The starting design is a 63-residue minibinder that lies with its second and third helices against the target, a flavin reductase like domain-containing protein from Actinomycetes.

Target sequence: MNSTQTDRIVEQSSIAPSAELPVNVAAPTEQTPNFVEAMRVLATGVVILTVDVDGQPWGVTISSCSSLSAAPPRLVCSLKSNSAAAAAIASGDRFGINILSAAQVDLAASSAQPGTPKFLHPDVLIHRDNPEVATPQIAGALYNLDCEVVSRVQIIEHDLVVGQVRWSNCGPEHDPLLYFNKSFRALARQT

Starting design: MAELVREFLEALLERVERTGDKRLRKLARREMAELSFFFKKKGDRDSLRVIEEYFIKLIRRAR

Co-folded model of the target and the binder:
């Protein structure tokens, strides 16, 4: 029997959001889809967002970086508004995005620790003599991006930060660091 | 030890704010980074939390 499209068209969604308001409907229950659990299985790359805070290199691990447009080259990150990351970006208009390799699990983990200062030791940085690069650059990454903030929108307790990529460097590693189901992962090897 | 770190950073931040001295502000950030590296090696999480608190205060008050 051929599948017919008409049987699936009658009612696409019975979700009636007439009673829900964004403020109080976010509280999860065991009988509703668990949003947090769903986001855990959305595999992401891992980056360290870096800032030069008046000569002190600083960087925090995030997984919220996404492409926004190719021309002009723009990306977007989400940061908690009360975080040190949001404060560090607000102190200037430049930030780095360092796309991590699978070899950088330890750096990613240490730069993700809650409530600890995210100062970066000089030993993990590329030391460049290039005036176009204004942000700390993590050595051994897949790519280093140097971004200028072009838009910042605060939505309740999060900042969305749009950066335009002004400079980039392709690093020596090719295998990405991934984040999936609360853990750091690597791609399976292929021969 | 976290209490001593707090007393030190409070005094440092107060002097930075009172003087408005940009060189002292830069030195304060360097001092926080050095303390952070030291206490990370020691595993002193309480002192690290204090440094984080004062770092946020310092960079927000630069405005």
């Amino acid at each position: 029997m051929n599948s017919t499209q008409t049987d699936r068209i009658v009612e696409q969604s019975s979700i009636a959001p007439s009673a829900e308001l964004p403020v109080n409907v976010a509280a999860p229950t065991e009988q509703t889809p668990n949003f947090v659990e769903a986001m855990r299985v959305l595999a992401t790359g891992v980056v360290i967002l870096t800032v030069d805070v008046d000569g002190q290199p600083w960087g925090v691990t995030i997984s919220s970086c996404s492409s926004l447009s190719a021309a002009p080259p723009r990306l977007v990150c989400s940061l908690k508004s009360n975080s040190a990351a949001a404060a560090a970006i607000a102190s200037g208009d430049r930030f780095g995005i360092n796309i991590l390799s699978a070899a950088q699990v330890d750096l990613a983990a240490s730069s993700a620790q809650p409530g600890t200062p995210k100062f970066l030791h000089p030993d993990v940085l590329i030391h460049r003599d290039n005036p176009e690069v204004a942000t700390p650059q993590i050595a051994g990454a897949l790519y280093n991006l140097d971004c200028e903030v072009v838009s910042r929108v605060q939505i309740i307790e999060h900042d969305l930060v749009v950066g335009q990529v002004r400079w980039s460097n392709c690093g020596p590693e090719h295998d990405p660091l991934l984040y999936f189901n609360k853990s750091f992962r690597a791609l399976a090897r292929q021969t | 030890m976290a209490e001593l770190v707090r007393e030190f950073l409070e005094a440092l931040l107060e002097r930075v704010e009172r003087t408005g001295d940009k060189r002292l502000r830069k030195l304060a950030r360097r001092e926080m980074a050095e303390l952070s590296f030291f206490f990370k090696k020691k595993g002193d999480r309480d002192s690290l939390r204090v440094i984080e608190e004062y770092f946020i205060k310092l960079i927000r008050r630069a405005r």

All structures and binding effects here are computed, not measured, and may be mistaken.

Both helices rest on the target's loop from Gly115 to His121. Helix 2 also reaches the target's Val53 and Asp54, while helix 3 meets Val53, Trp58 and a helical patch of Ala84, Ala87 and Ala88. Each candidate is made from, and compared with, the incumbent, the best design so far.

## Candidate 1: F37L

The binder's Phe37, in helix 2, packs against the target's Phe119, Leu120 and His121. What's the binding verdict on F37L?

Result: Unfavorable, with weaker binding predicted. Of those partners, Leu37 keeps only His121, and small contact gains elsewhere come with losses. Leucine is hydrophobic but probably lacks the ring's reach and flat face. The starting design stays.

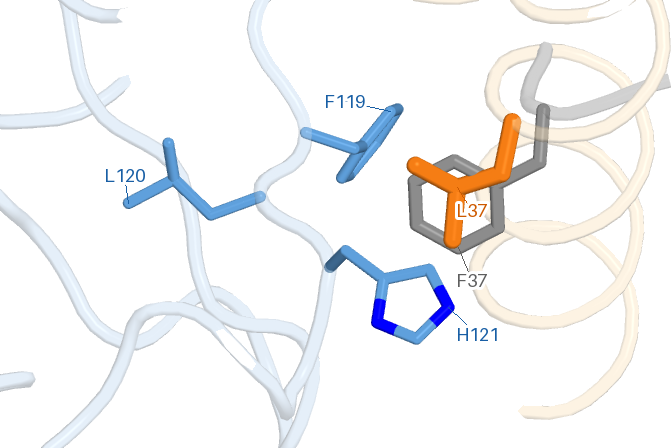
F37L beside the target's Phe119, Leu120 and His121, with the old side chain gray, the new one orange and target residues blue. Dashes in these pictures mark polar contacts in a single prediction; the description keeps to bonds found in a majority of the models.

## Candidate 2: F37I

Would F37I, a β-branched replacement for the same ring on the target's Phe119, Leu120 and His121, likely compromise the binder's hold?

Result: Yes, the predicted hold loosens, and the change is dropped. Ile37 also retains only His121, suggesting that hydrophobicity alone cannot span this stretch of loop.

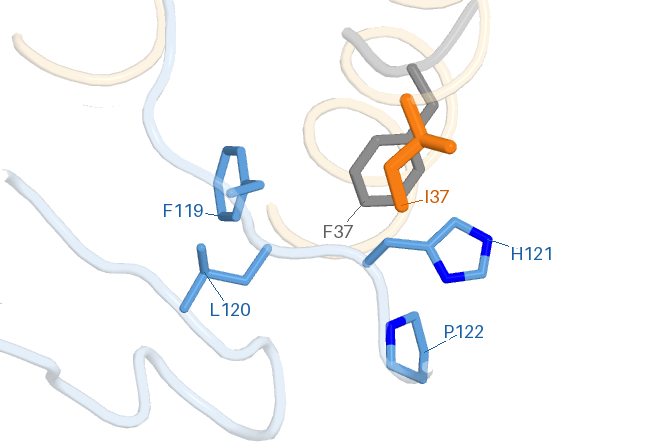
F37I with the target's Phe119, Leu120, His121 and Pro122.

## Candidate 3: R30H+I59F

The binder's Arg30, in helix 2, grazes the target's Gln56, while Ile59, in helix 3, sits on the target's Ala87 and Ala88. Is binding worse or better with R30H+I59F?

Result: Predicted binding is far worse, and both changes are discarded. No reliable placement on the target emerges. A rigid ring may be too bulky against the alanine patch, but His30 could share the blame.

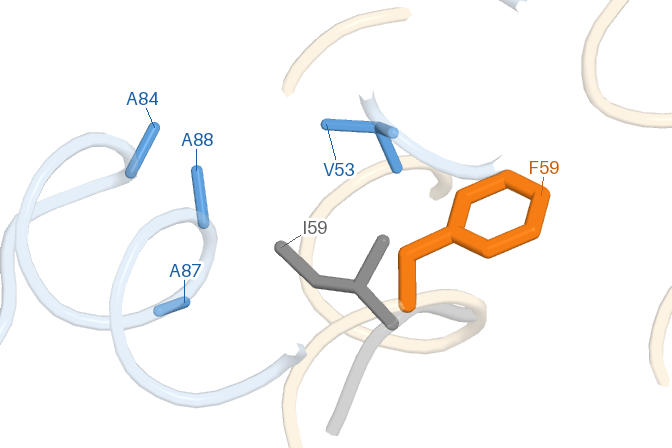
I59F, overlaid on the earlier design's pose, with the target's Val53, Ala84, Ala87 and Ala88.

## Candidate 4: F55W

The binder's Phe55, in helix 3, nestles against the target's Val53, Trp58 and Phe119. What's the binding verdict on F55W?

Result: Indifferent, with no real change predicted. Trp55 keeps the same partners, while the binder's Ser36 gains the target's Phe119 and Ile59 loses the target's Ala88. This hydrophobic site seems to accept a larger ring without rewarding it. Phe55 stays.

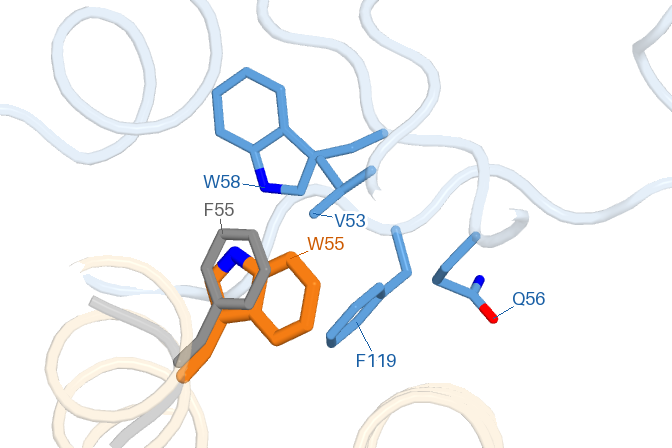
F55W among the target's Val53, Gln56, Trp58 and Phe119.

## Candidate 5: I59D

Would I59D, which puts a negative charge where the binder's Ile59 covers the target's Ala87 and Ala88, likely compromise the hold?

Result: Yes, severely, according to the prediction, and the binder has no dependable pose. Alanine methyl groups offer a carboxylate nothing in return for the water it sheds, and aspartate is also a poor helix former. Either could explain the loss. Ile59 stays.

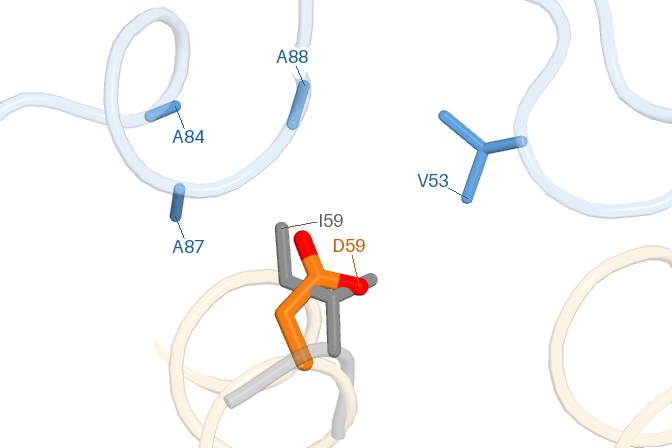
I59D, superimposed on the earlier design's pose, with the target's Val53, Ala84, Ala87 and Ala88.

## Candidate 6: F37G+E52Y

The binder's Phe37 covers the target's Phe119 to His121, and Glu52, in helix 3, lies along the target's Gly115, Thr116 and Pro117. Is binding worse or better with F37G+E52Y?

Result: Much worse in the prediction, with no trustworthy pose, so neither change is kept. Glycine removes the ring and tends to destabilize helices. That fits the earlier losses at position 37, though the effect of Tyr52 cannot be separated.

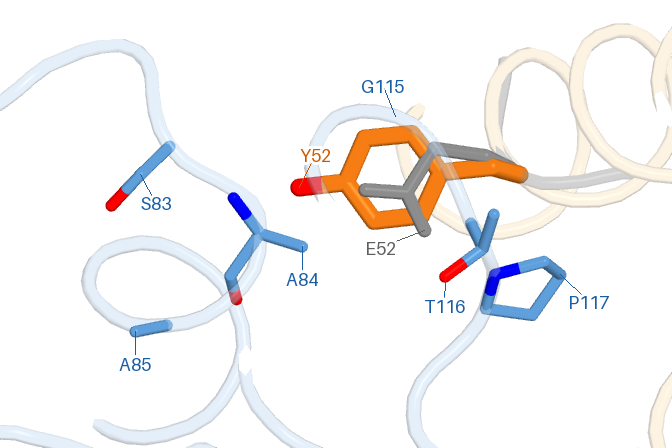
E52Y, placed on the earlier design's pose, with the target's Ser83, Ala84, Ala85, Gly115, Thr116 and Pro117.

## Candidate 7: R45H

The binder's Arg45, in helix 3, only brushes the target's Gln113. What's the binding verdict on R45H?

Result: Indifferent, as computed binding is about the same. His45 touches Gln113 just as lightly, so this peripheral position probably contributes little with either side chain. The incumbent stands.

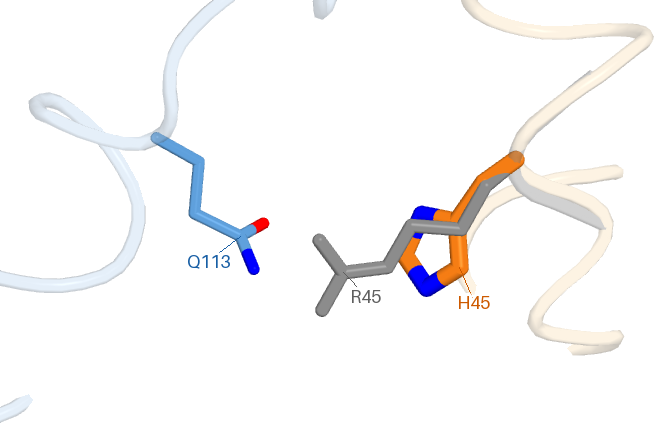
R45H near the target's Gln113.

## Candidate 8: L4F+F37A

The binder's Leu4, in helix 1, has no lasting contact with the target, while Phe37 lies on the target's Phe119, Leu120 and His121. Would L4F+F37A likely compromise the hold?

Result: Yes, the predicted hold is far weaker, and the pose becomes uncertain. Alanine suits a helix but cannot fill the ring's space. That is the likelier cause, although Phe4 might disturb the binder's own packing. Both changes are dropped.

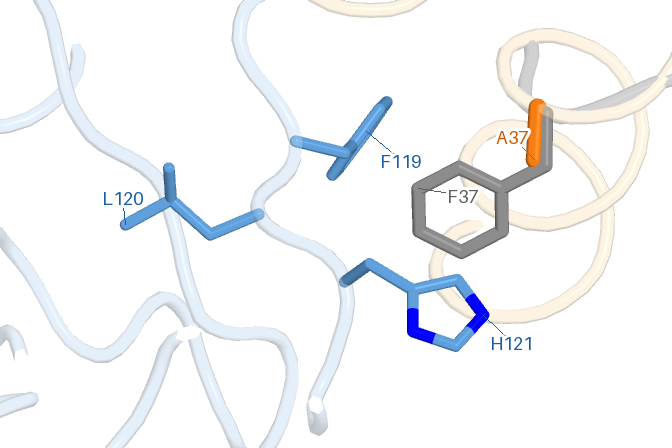
F37A, overlaid on the earlier design's pose, with the target's Phe119, Leu120 and His121.

## Candidate 9: E31I+R61S

Neither the binder's Glu31, in helix 2, nor its Arg61, in helix 3, touches the target consistently. Is binding worse or better with E31I+R61S?

Result: Better, by prediction, and this becomes the incumbent. The new residues also stay clear of the target, while the binder's Lys26 loses its packing on the target's Asp54, and Arg29 its packing on Val53. The contacts don't explain the gain, and neither change can be credited alone.

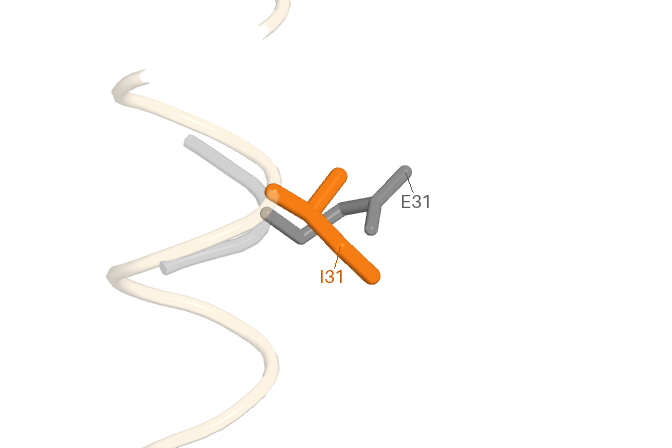
E31I, with no target residue near enough to draw.

## Candidate 10: K40R

The binder's Lys40, in helix 2, hydrogen-bonds to the backbone of the target's Pro117. What's the binding verdict on K40R?

Result: Indifferent, with little difference expected. Arg40 keeps that bond and also reaches the backbone of the target's Phe119. Either long, positive donor appears adequate, perhaps because extra hydrogen bonding mostly replaces bonds to water. Lys40 stays.

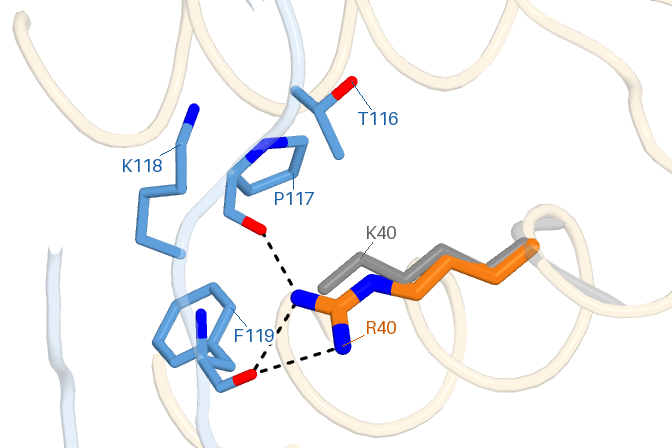
K40R with the target's Thr116, Pro117, Lys118 and Phe119.

## Candidate 11: L13A

The binder's Leu13, in helix 1, makes no persistent contact with the target. Would L13A likely compromise the hold?

Result: Unlikely; the hold is predicted to tighten, and L13A joins E31I+R61S in the incumbent. Ala13 is also off the interface, but the binder's Arg25 gains a salt bridge with the target's Asp54, Arg29 regains the target's Val53, and Ala33 meets the target's Gln56. A smaller side chain may let helix 2 settle differently.

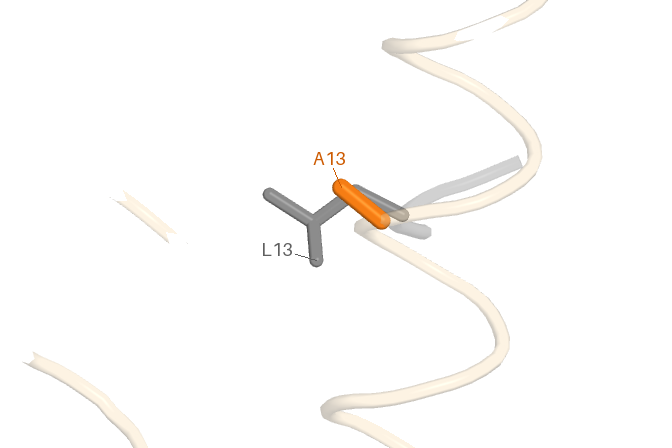
L13A, with no target residue within drawing distance.

## Candidate 12: R25M+R60L

The binder's Arg25, in helix 2, forms that salt bridge with the target's Asp54. Arg60, in helix 3, now packs against the target's Asn82 and hydrogen-bonds to its backbone. Is binding worse or better with R25M+R60L?

Result: Worse, as modelled, so both arginines stay. Met25 has no stable target contact, and Leu60 only skims the target's Ala87. The binder's Arg29 also loses packing on Asp54, and Ile59 on the target's Val53. Nonpolar side chains cannot replace the arginines' polar bonds, a plausible cause, though either change could dominate.

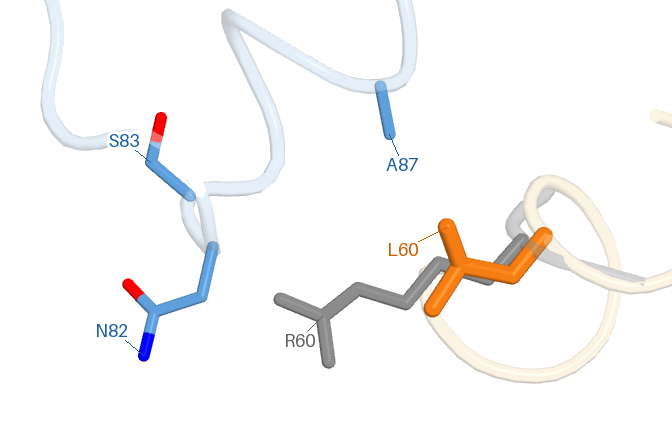
R60L with the target's Asn82, Ser83 and Ala87.

## Candidate 13: I56N

The binder's Ile56, in helix 3, rests on the target's Ala84. What's the binding verdict on I56N?

Result: Indifferent, with predicted binding roughly level. Asn56 hardly reaches Ala84, and the binder's Phe55 loses it too. Meanwhile, the binder's Arg49 and Glu52 gain hydrogen bonds to the backbone of the target's Gly115, which may offset the lost packing. Ile56 stays.

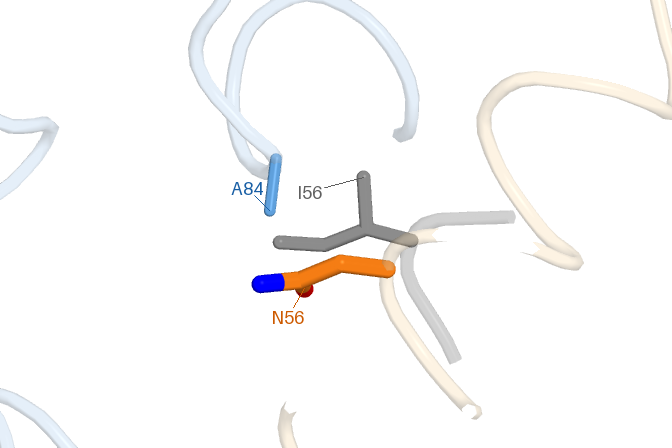
I56N beside the target's Ala84.

## Candidate 14: F37I

In the incumbent carrying L13A+E31I+R61S, the binder's Phe37 still spans the target's Phe119, Leu120 and His121. Would F37I likely compromise the hold in this setting?

Result: Yes, and the predicted loss is large. Ile37 now has no steady contact with the target, not even His121. The gains elsewhere apparently do not make the ring dispensable, and Phe37 stays.

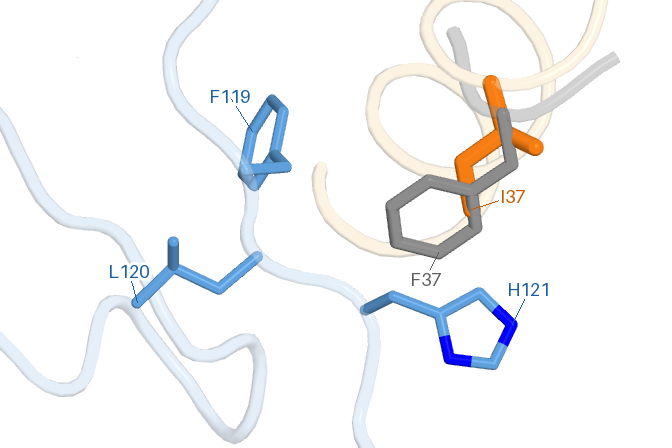
F37I with the target's Phe119, Leu120 and His121.

## Candidate 15: R29Y

The binder's Arg29, in helix 2, packs against the target's Val53 and Asp54 and forms a salt bridge with the latter. Is binding worse or better with R29Y?

Result: Better in the prediction, making this the new incumbent. Tyr29 packs on the same residues, although the salt bridges to Asp54 from both position 29 and Arg25 disappear. An uncharged, more hydrophobic side chain may cover Val53 better, and exposed salt bridges are often worth little.

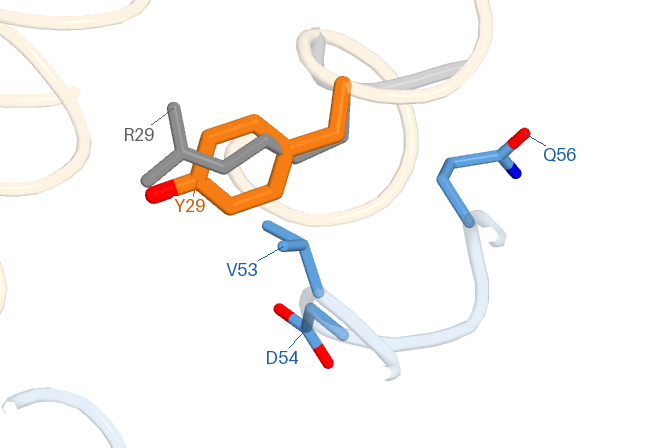
R29Y with the target's Val53, Asp54 and Gln56.

## Candidate 16: Y29L

The binder's Tyr29 now lies across the target's Val53 and Asp54. What's the binding verdict on Y29L?

Result: Indifferent, with no real shift in computed binding. Leu29 keeps both partners. The binder's Arg25 recovers its salt bridge with Asp54, while Lys40 loses its bond to the target's Pro117. Hydrophobic packing, rather than a ring specifically, seems to be what counts here. Tyr29 stays.

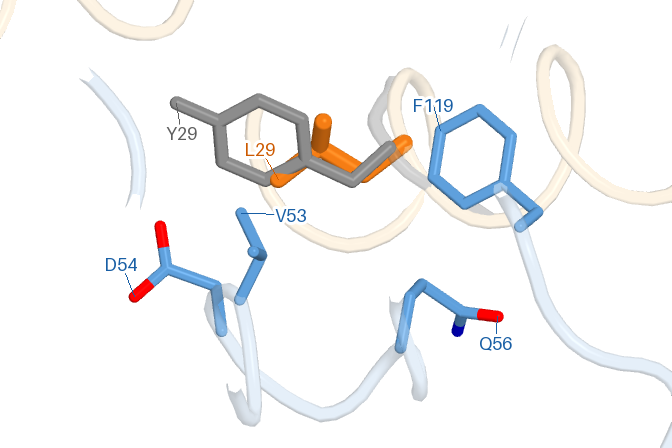
Y29L with the target's Val53, Asp54, Gln56 and Phe119.

## The final design

The best design overall is candidate 15, carrying L13A+R29Y+E31I+R61S. Its predicted binding is far better than the starting design's, and its interface is modelled with confidence.

Final sequence: MAELVREFLEALAERVERTGDKRLRKLAYRIMAELSFFFKKKGDRDSLRVIEEYFIKLIRSAR

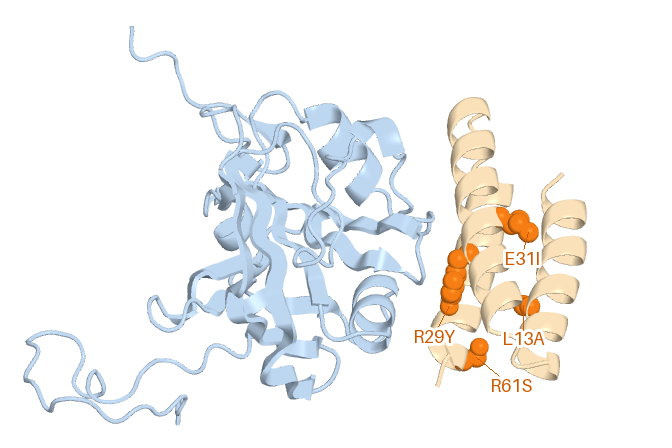
The whole final complex, with the target pale blue, the binder pale orange and side chains that differ from the start as orange spheres.

## What does this target want from a binder?

The predictions favor phenylalanine at binder position 37, across the target's Phe119, Leu120 and His121, and either phenylalanine or tryptophan at 55, against Val53, Trp58 and Phe119. They favor keeping isoleucine at 59 on the target's alanine patch, and tyrosine or leucine over arginine at 29, on Val53 and Asp54.

At position 40, lysine and arginine serve equally in bonding to the target's Pro117 backbone. The binder's Ser36, Leu48, Ile51 and Glu52 also surround that proline, though none is tested alone. Positions 45 and 56 tolerate the replacements tried, and changes away from the interface can improve predicted binding.

The predictions argue against smaller, nonaromatic side chains at 37, aspartate at 59, and making both 25 and 60 nonpolar. A bulky ring at 59 is also suspect, though it appears only alongside another change.